Let's begin with the starting design, a helical minibinder of 91 residues, and its target, the ribonuclease VapC from Mycobacteriaceae.

The target: MRCVDVNVLVYAHRADMPEHQAYRGLLEDLANAEEPLGLPDAVCSGFLRVMTNRRVFSVPSPAGEVWQAIDSLLTAPAVMRLRAGERHWSLFRRLVDEAGVTGNDIADAYLAAYAVENNATWLSADRGFSRFRGLRYRHPLD

The starting binder: QEEEESDEDLFFEFMSRLFKKYQERKKENGELDEDDLREVVDEVAAEMAGKNLNFNLEEVFSLFARYVENYGGDSYLPFAIFFFLEFDFLQ

This is the structural model for those sequences.
């Protein structure tokens, strides 16, 4: 299984992003592969928050369009939603403690716990995820 | 109430100035170390000293240093998205 961070979804869906075409092609390949693609609930929430934000984008995406993008991904054969399971909370705590993350960096451990719980490869443009032991991290374009 | 900039508006003004100054310093001097990044944060804070900045500058510096180490790049949108997601100023 592979999981994608918020930045992968945003870069793939906004033409004004650098490397948009590369991320769009990657997301299409992930969605059509035999290997499952997991979409954590928290990632979908972050995707909505970023895409609709007029301080981030001068012309933000309407929320209805962002919901349609999520729904379209979920119709693809490899794509499934992930919710925090029974192990997510204890994995989250372990990732925080082992990496020694504090403050704003705690949110990354929360997202990483989705990937660890599902034995997934975590795809993010944030190379800071490499600090989590037990997380299979890859940069999406490497 | 008076028409003033919100805390969120000031935060994004700070981020815009921060990124611009970072890019200028990078073009002039190459890679910036942690002391250089702290200087950039302090310079922007001084430029905005007449404003009521209600966010933690040490947290801004910490995230800025992390962005430079782990992302880098010449485009503002990835920088703004990183800070928006990591520095949840509104919560």
């Amino acid at each position: 299984m592979r999981c994608v961070d918020v930045n992968v979804l945003v870069y793939a869906h906004r033409a004004d992003m650098p490397e948009h075409q590369a991320y769009r092609g990657l997301l299409e390949d992930l969605a059509n592969a035999e290997e499952p693609l997991g979409l954590p609930d928290a990632v979908c929430s972050g995707f909505l928050r970023v895409m609709t934000n007029r301080r981030v984008f001068s012309v933000p995406s309407p929320a209805g369009e962002v919901w349609q993008a999520i729904d379209s991904l979920l119709t693809a054969p490899a794509v499934m939603r992930l919710r925090a399971g029974e192990r997510h909370w204890s994995l989250f705590r372990r990732l925080v403690d082992e990496a020694g993350v504090t403050g704003n960096d705690i949110a990354d451990a929360y997202l990483a716990a989705y990937a660890v719980e599902n034995n997934a490869t975590w795809l993010s443009a944030d190379r800071g995820f490499s600090r989590f032991r037990g997380l299979r991290y890859r940069h999406p374009l490497d | 109430q008076e028409e003033e900039e919100s805390d969120e508006d000031l935060f994004f003004e700070f981020m815009s100035r921060l990124f611009k100054k970072y890019q200028e310093r990078k073009k002039e001097n190459g890679e910036l170390d942690e002391d250089d990044l702290r200087e950039v944060v302090d310079e922007v804070a001084a430029e905005m000293a007449g404003k009521n900045l209600n966010f933690n500058l040490e947290e801004v510096f910490s995230l800025f240093a992390r962005y430079v180490e782990n992302y880098g790049g010449d485009s503002y949108l990835p920088f703004a998205i990183f800070f928006f997601l990591e520095f949840d100023f509104l919560q």

All the complexes here are predicted structures, and every effect on binding is judged by computation, with nothing measured.

Three binder helices meet the target. Helix 1 brings Glu8, Asp9 and Phe12 to the target's Arg55. Helix 4 lays Leu77, Pro78, Ile81, Phe84 and Leu85 across a largely nonpolar surface that includes the target's Val6, Met17, Val50, Val56 and Phe57. On helix 3, Asn70 and Tyr71 rest against the target stretch from Ala125 to Gly128, while Arg66 forms salt bridges with the target's Asp105, Asp108 and Asp126. The binder's Glu86 lies near those same acids.

Each round mutates the working design, meaning the best binder so far, and is compared with it.

## Round 1: binder Leu63 and Leu77

The way I see it, p.Leu63Tyr with p.Leu77Met is a large predicted loss for binding. In the working design, Leu63 leans on the target's Asn104, and Leu77 nestles against its Asp16, Met17 and Phe57. The double mutant has no reliable placement on the target. A bulkier ring or a longer, floppier chain might upset the fit, but we can't tell which is responsible.

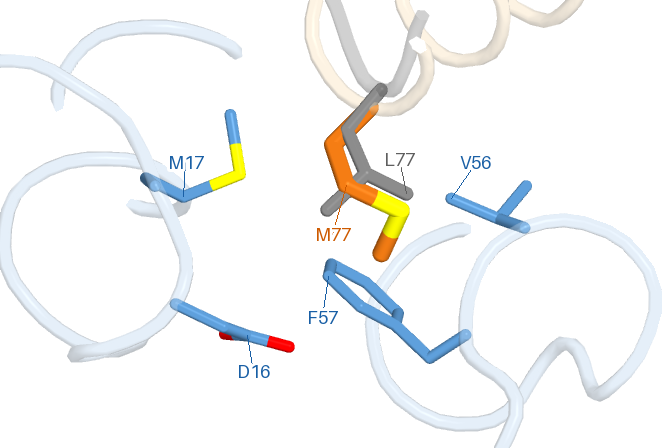
Here is p.Leu77Met beside the target's Asp16, Met17, Val56 and Phe57, with the old side chain gray, the new one orange and target residues blue. The close-ups each come from a single predicted structure, whose polar contacts are dashed; only those that persist from model to model count as bonds in the text.

## Round 2: binder Phe84 and Phe87

The binder bearing p.Phe84Leu and p.Phe87Val is predicted to stick about as well as the working design. Leucine gives up Phe84's contact with the target's Arg49 but still covers its Val50, Asn53 and Val56, and the binder's Phe12 and Leu77 now reach Val56 too. Phe87 only grazes the target's Asn104, so valine has little to lose. A smaller hydrophobic residue seems adequate at 84, but we keep the starting design.

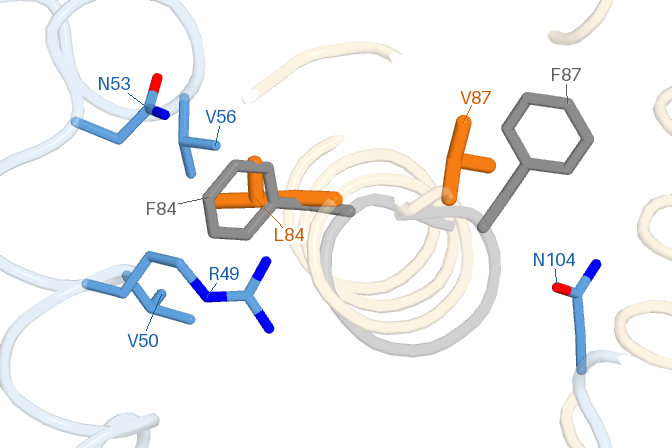
We see p.Phe84Leu and p.Phe87Val with the target's Arg49, Val50, Asn53, Val56 and Asn104.

## Round 3: binder Phe82

Set against the working design, p.Phe82Tyr comes out roughly equivalent in predicted binding. Either ring just brushes the target's Asp126, so the added hydroxyl apparently contributes little. Elsewhere, the binder's Glu59 gains a hydrogen bond to the target's Asn104, without evident benefit. Phenylalanine stays.

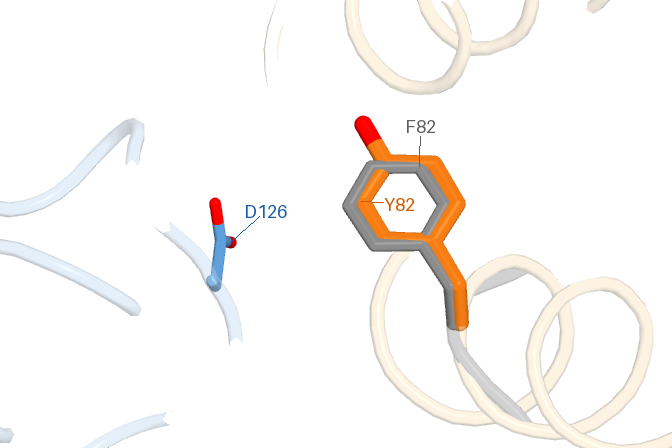
This is p.Phe82Tyr near the target's Asp126.

## Round 4: binder Asn70

As I read it, p.Asn70Ile is a heavy loss for modelled binding. Asn70 sits against the target's Arg127 and Gly128, and with isoleucine there, no dependable complex emerges. Glycine leaves its backbone exposed, and I suspect a branched, nonpolar side chain suits that surface less well than a compact amide.

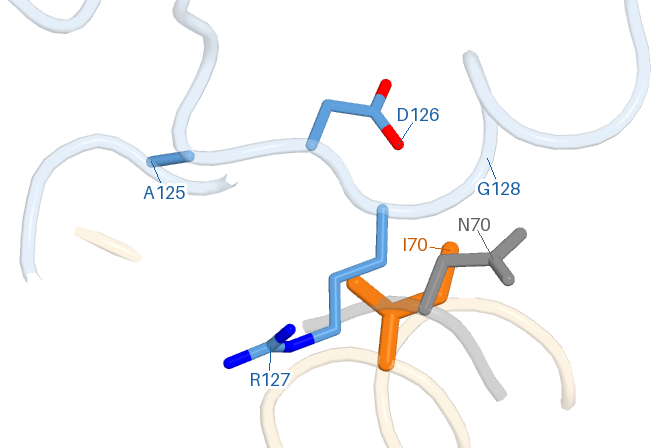
The view shows p.Asn70Ile along the target's Ala125 to Gly128.

## Round 5: binder Arg66

The binder bearing p.Arg66Tyr is expected to stick better than the working design. Arginine pairs with the target's Asp105, Asp108 and Asp126, but also sits near its positive Arg131. Tyrosine hydrogen-bonds to Asp126 and lies against Asp126 and Gly128, plausibly trading salt bridges for a closer fit without that repulsion.

The binder's Asn70 also gains a hydrogen bond to the target's Gly128 backbone, while Glu59 and the backbone of Glu86 bond to the target's Asn104. Leu63 loses its packing on Asn104, and Asp88 its salt bridge to the target's Arg49. We carry Tyr66 forward.

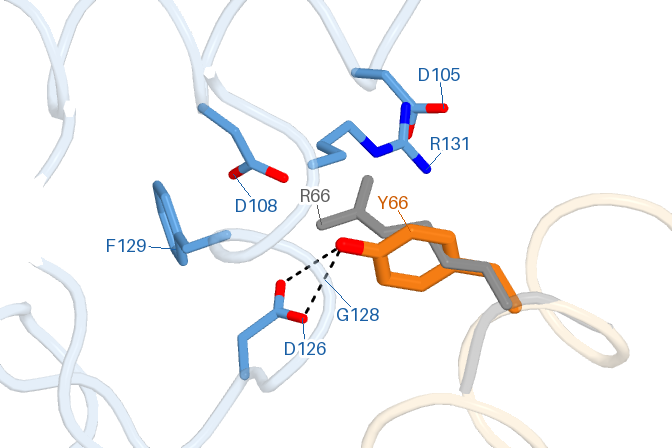
Here p.Arg66Tyr appears among the target's Asp105, Asp108, Asp126, Gly128 and Arg131.

## Round 6: binder Asn70

Compared with the working design, p.Asn70Arg is computed to bind far worse. Asn70 now hydrogen-bonds to the backbone of the target's Gly128, and its own backbone bonds to that of the target's Arg127. The arginine variant finds no convincing pose. With isoleucine also faring badly, I infer that this site depends on asparagine's small size and hydrogen bonding.

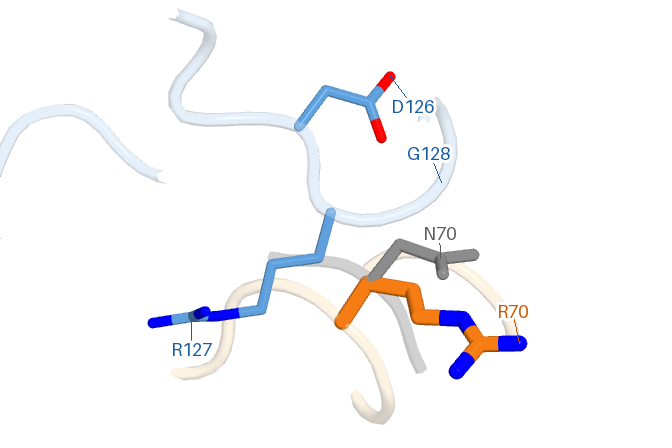
We see p.Asn70Arg beside the target's Asp126, Arg127 and Gly128.

## Round 7: binder Tyr71

To my eye, p.Tyr71Ala is a major predicted loss for binding. Tyrosine covers the target's Ala125 and Asp126, whereas alanine scarcely reaches Ala125. The binder's Glu59 and Glu86 also lose their hydrogen bonds to the target's Asn104. A lone methyl group probably leaves too much space unfilled.

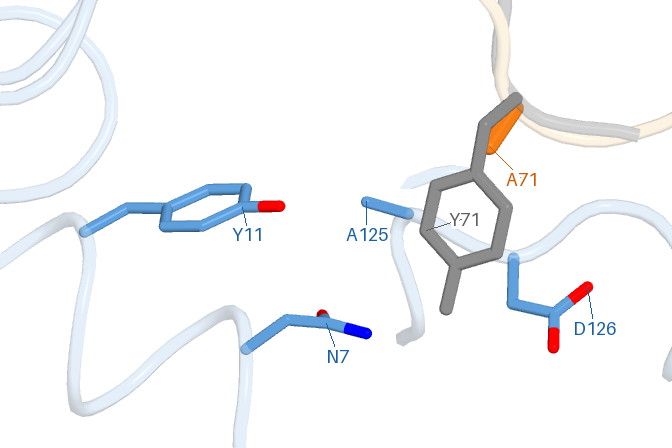
This is p.Tyr71Ala with the target's Asn7, Tyr11, Ala125 and Asp126.

## Round 8: binder Tyr71 and Pro78

The binder bearing p.Tyr71Asn and p.Pro78Lys is predicted to stick less well than the working design. Asn71 hydrogen-bonds to the target's Asp126 but lets go of its Ala125. Lys78 exchanges proline's packing on the target's Met17 and Pro18 for contact with Tyr11 and a salt bridge to Glu19. The binder's Asn70 also loses its bond to the target's Gly128. The new polar contacts seem not to repay what is lost, though neither mutation can be singled out.

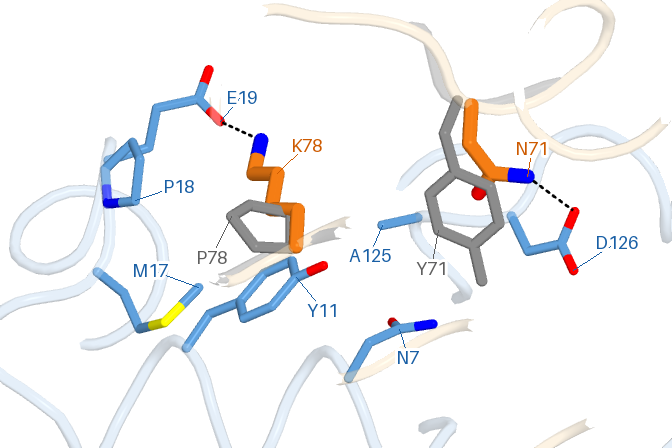
The view shows p.Tyr71Asn and p.Pro78Lys with the target's Tyr11, Met17, Pro18, Glu19, Ala125 and Asp126.

## Round 9: binder Phe12 and Glu86

Next to the working design, p.Phe12Tyr with p.Glu86Val comes out far worse in predicted binding. Phe12 rests on the target's Arg55, while Glu86 bonds through its backbone to the target's Asn104 and faces like charges on Asp105 and Asp108. Removing that repulsion sounds helpful, yet the variant cannot be placed with confidence. The added hydroxyl or valine's poor helix-forming tendency could be responsible.

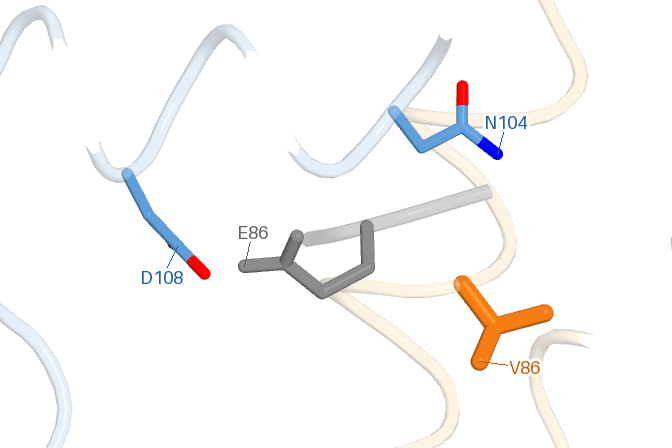
Here p.Glu86Val is laid onto the earlier design's pose, near the target's Asn104 and Asp108.

## Round 10: binder Phe84 and Phe87

The way I see it, p.Phe84Gln with p.Phe87Leu is a large loss for computed binding. Gln84 hydrogen-bonds to the target's Asn53 and, through backbone, to Arg49, but no longer packs on Arg49 or Val50. Position 87 remains marginal, and the binder's Tyr66 slips off the target's Gly128. Since round 2 tolerates changes at both positions, I suspect the polar glutamine, though this pair doesn't isolate it.

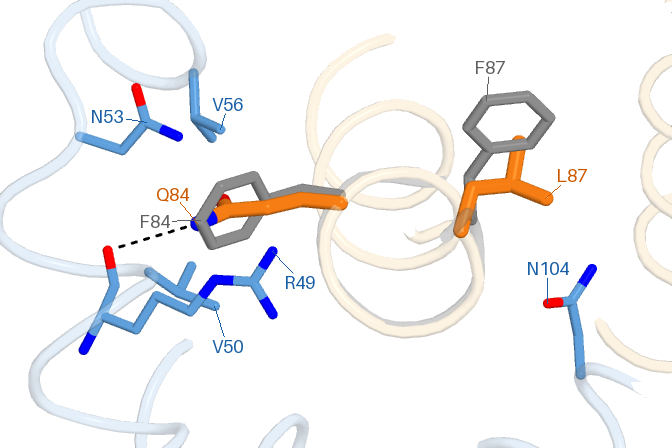
We see p.Phe84Gln and p.Phe87Leu with the target's Arg49, Val50, Asn53, Val56 and Asn104.

## Round 11: binder Tyr66 and Phe84

The binder bearing p.Tyr66Ile and p.Phe84Ala is expected to stick far worse than the working design. No trustworthy pose remains to inspect. Isoleucine cannot make tyrosine's hydrogen bond to the target's Asp126, and alanine is too short to cover the target's Val50 and Val56 as phenylalanine does. Either change could account for the result.

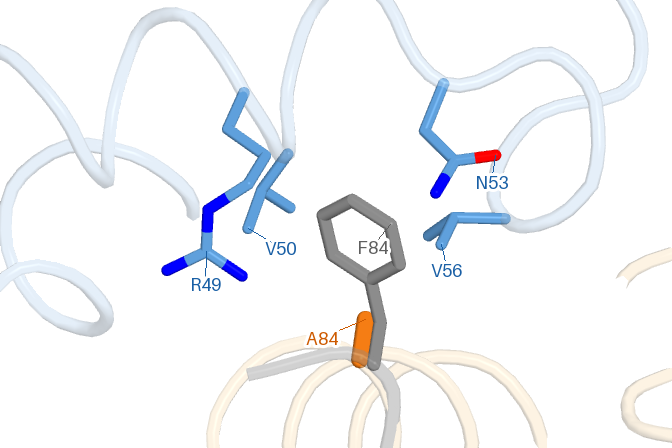
This is p.Phe84Ala facing the target's Arg49, Val50, Asn53 and Val56.

## Round 12: binder Asp9

Against the working design, p.Asp9Glu is essentially level in predicted binding. Aspartate forms salt bridges with the target's Arg54 and Arg55. The longer glutamate pairs only with Arg55 and packs against it, while the binder's Ser6 loses its hydrogen bond to that arginine. Either acid seems to serve, and we keep aspartate.

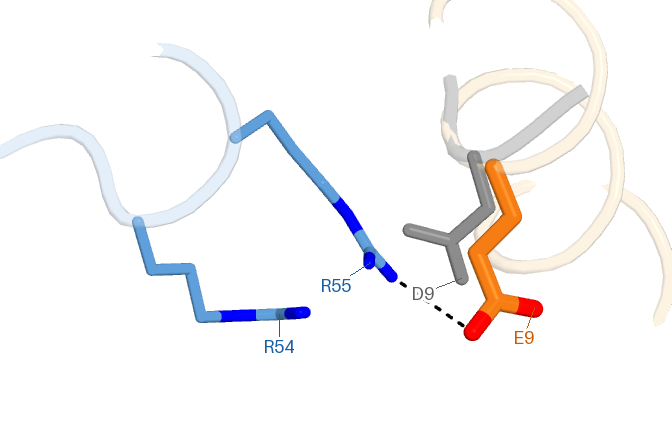
The view shows p.Asp9Glu beside the target's Arg54 and Arg55.

## Round 13: binder Leu85

As I read it, p.Leu85Val is a predicted loss for binding. Leucine reaches the target's Val6 and Val50, while valine, a carbon shorter, only skims its Arg49 and Val50. The binder's Ser6 also loses its bond to the target's Arg55. Both side chains are hydrophobic, so reach is the likely difference.

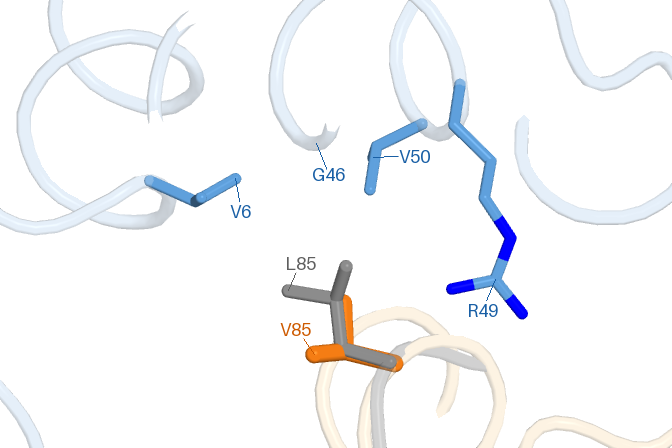
Here is p.Leu85Val with the target's Val6, Gly46, Arg49 and Val50.

## Round 14: binder Phe12

The binder bearing p.Phe12Leu is predicted to stick much less well than the working design. Leucine still touches the target's Arg55, and the contact that disappears lies elsewhere, between the binder's Tyr66 and the target's Gly128. That hardly explains so large a drop. Perhaps phenylalanine's ring suits arginine better, or supports the binder's fold.

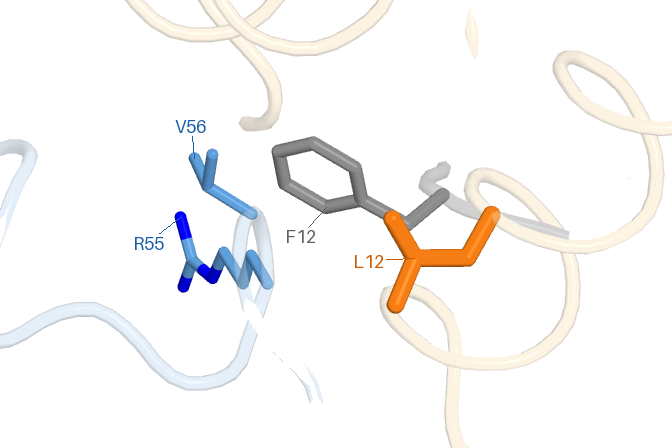
We see p.Phe12Leu next to the target's Arg55 and Val56.

## Round 15: binder Ser75 and Glu86

Set against the working design, p.Ser75Asp with p.Glu86His comes out better in modelled binding. Asp75 rests on the target's Pro18, just as serine does. His86 keeps the backbone hydrogen bond to the target's Asn104, removes the like charge near its Asp105 and Asp108, and hydrogen-bonds to Asp108. Turning repulsion into a bond is an appealing explanation, but the credit belongs to the pair, and both go forward.

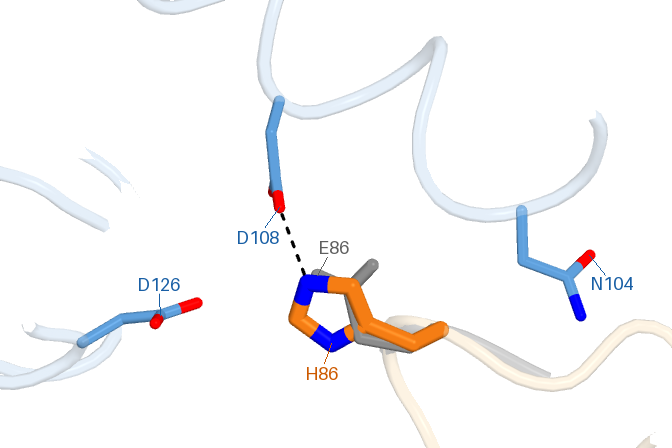
This is p.Glu86His among the target's Asn104, Asp108 and Asp126.

## Round 16: binder Phe82

To my eye, p.Phe82Thr is a severe predicted loss for binding. Phenylalanine makes only glancing contact with the target's Asp126, and threonine makes no consistent contact, while the binder's Pro78 picks up the target's Tyr11. These small shifts don't explain the result. Since tyrosine is tolerated here, a large ring may help hold the binder's own helices in place.

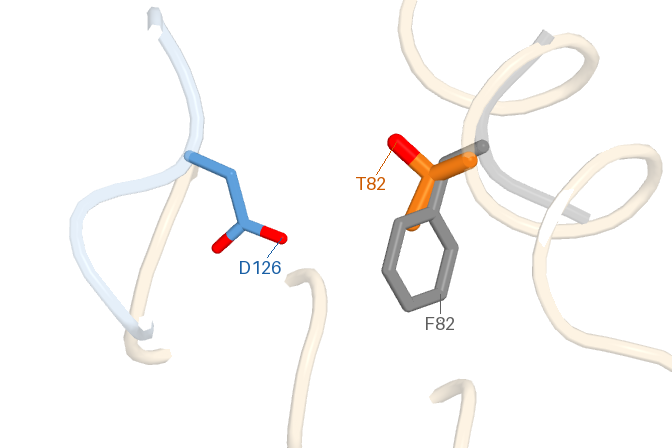
The view shows p.Phe82Thr near the target's Asp126.

## Round 17: binder Leu63 and Tyr66

The binder bearing p.Leu63Gln and p.Tyr66Asn is computed to stick far worse than the working design. Gln63 gains a hydrogen bond to the target's Asp105, which leucine hardly touches. But Asn66 merely brushes Asp105, giving up tyrosine's bond to the target's Asp126 and its packing on Asp126, Gly128 and Arg131. Losing the ring is the likelier cause, although both positions change together.

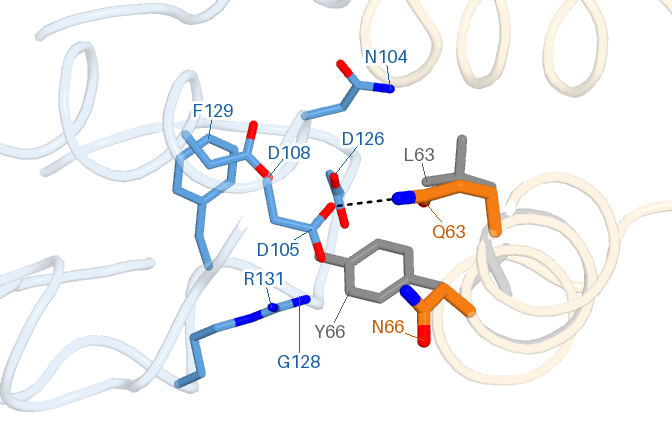
Here are p.Leu63Gln and p.Tyr66Asn with the target's Asn104, Asp105, Asp126, Gly128 and Arg131.

## Round 18: binder Tyr71

Compared with the working design, p.Tyr71Met is predicted to bind better, and we keep it. Methionine packs on the target's Ala125 and Asp126, exactly the partners tyrosine has, so the contacts alone don't explain the gain. Its flexible chain may settle more comfortably while supplying bulk that alanine and asparagine lack.

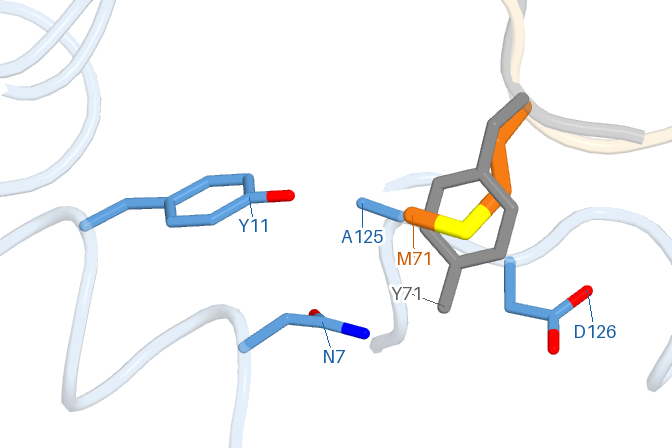
We see p.Tyr71Met with the target's Asn7, Tyr11, Ala125 and Asp126.

## What this target wants

The best design overall carries p.Arg66Tyr, p.Tyr71Met, p.Ser75Asp and p.Glu86His. Its interface is confidently modelled, and it is predicted to bind far better than the starting design.

The final binder: QEEEESDEDLFFEFMSRLFKKYQERKKENGELDEDDLREVVDEVAAEMAGKNLNFNLEEVFSLFAYYVENMGGDDYLPFAIFFFLHFDFLQ

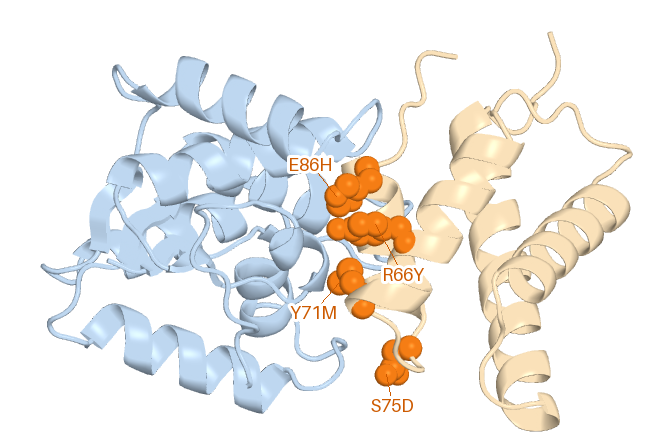
The whole final complex shows the target in pale blue, the binder in pale orange and the side chains that differ from the start as orange spheres.

On binder helix 3, the predictions favor tyrosine at 66, asparagine at 70 and methionine at 71, fitted against the target from Ala125 to Gly128. They argue against isoleucine or arginine at 70 and against shrinking 71 to alanine.

On helix 4, they favor hydrophobic coverage of the target's Val6, Met17, Val50 and Val56, supplied by the binder's Leu77, Pro78, Ile81, Phe84 and Leu85, though Ile81 is never varied. Position 85 prefers leucine's reach, and 84 appears to accept phenylalanine or leucine, with smaller or polar replacements faring badly in pairs. Facing the target's Asp108, histidine at 86 is favored over glutamate, at least alongside the binder's Asp75.

On helix 1, the favored arrangement surrounds the target's Arg55 with acids and phenylalanine at 12. Finally, the predictions favor keeping an aromatic ring at binder position 82, however little it touches the target, and they caution against trading close packing for a new hydrogen bond or salt bridge.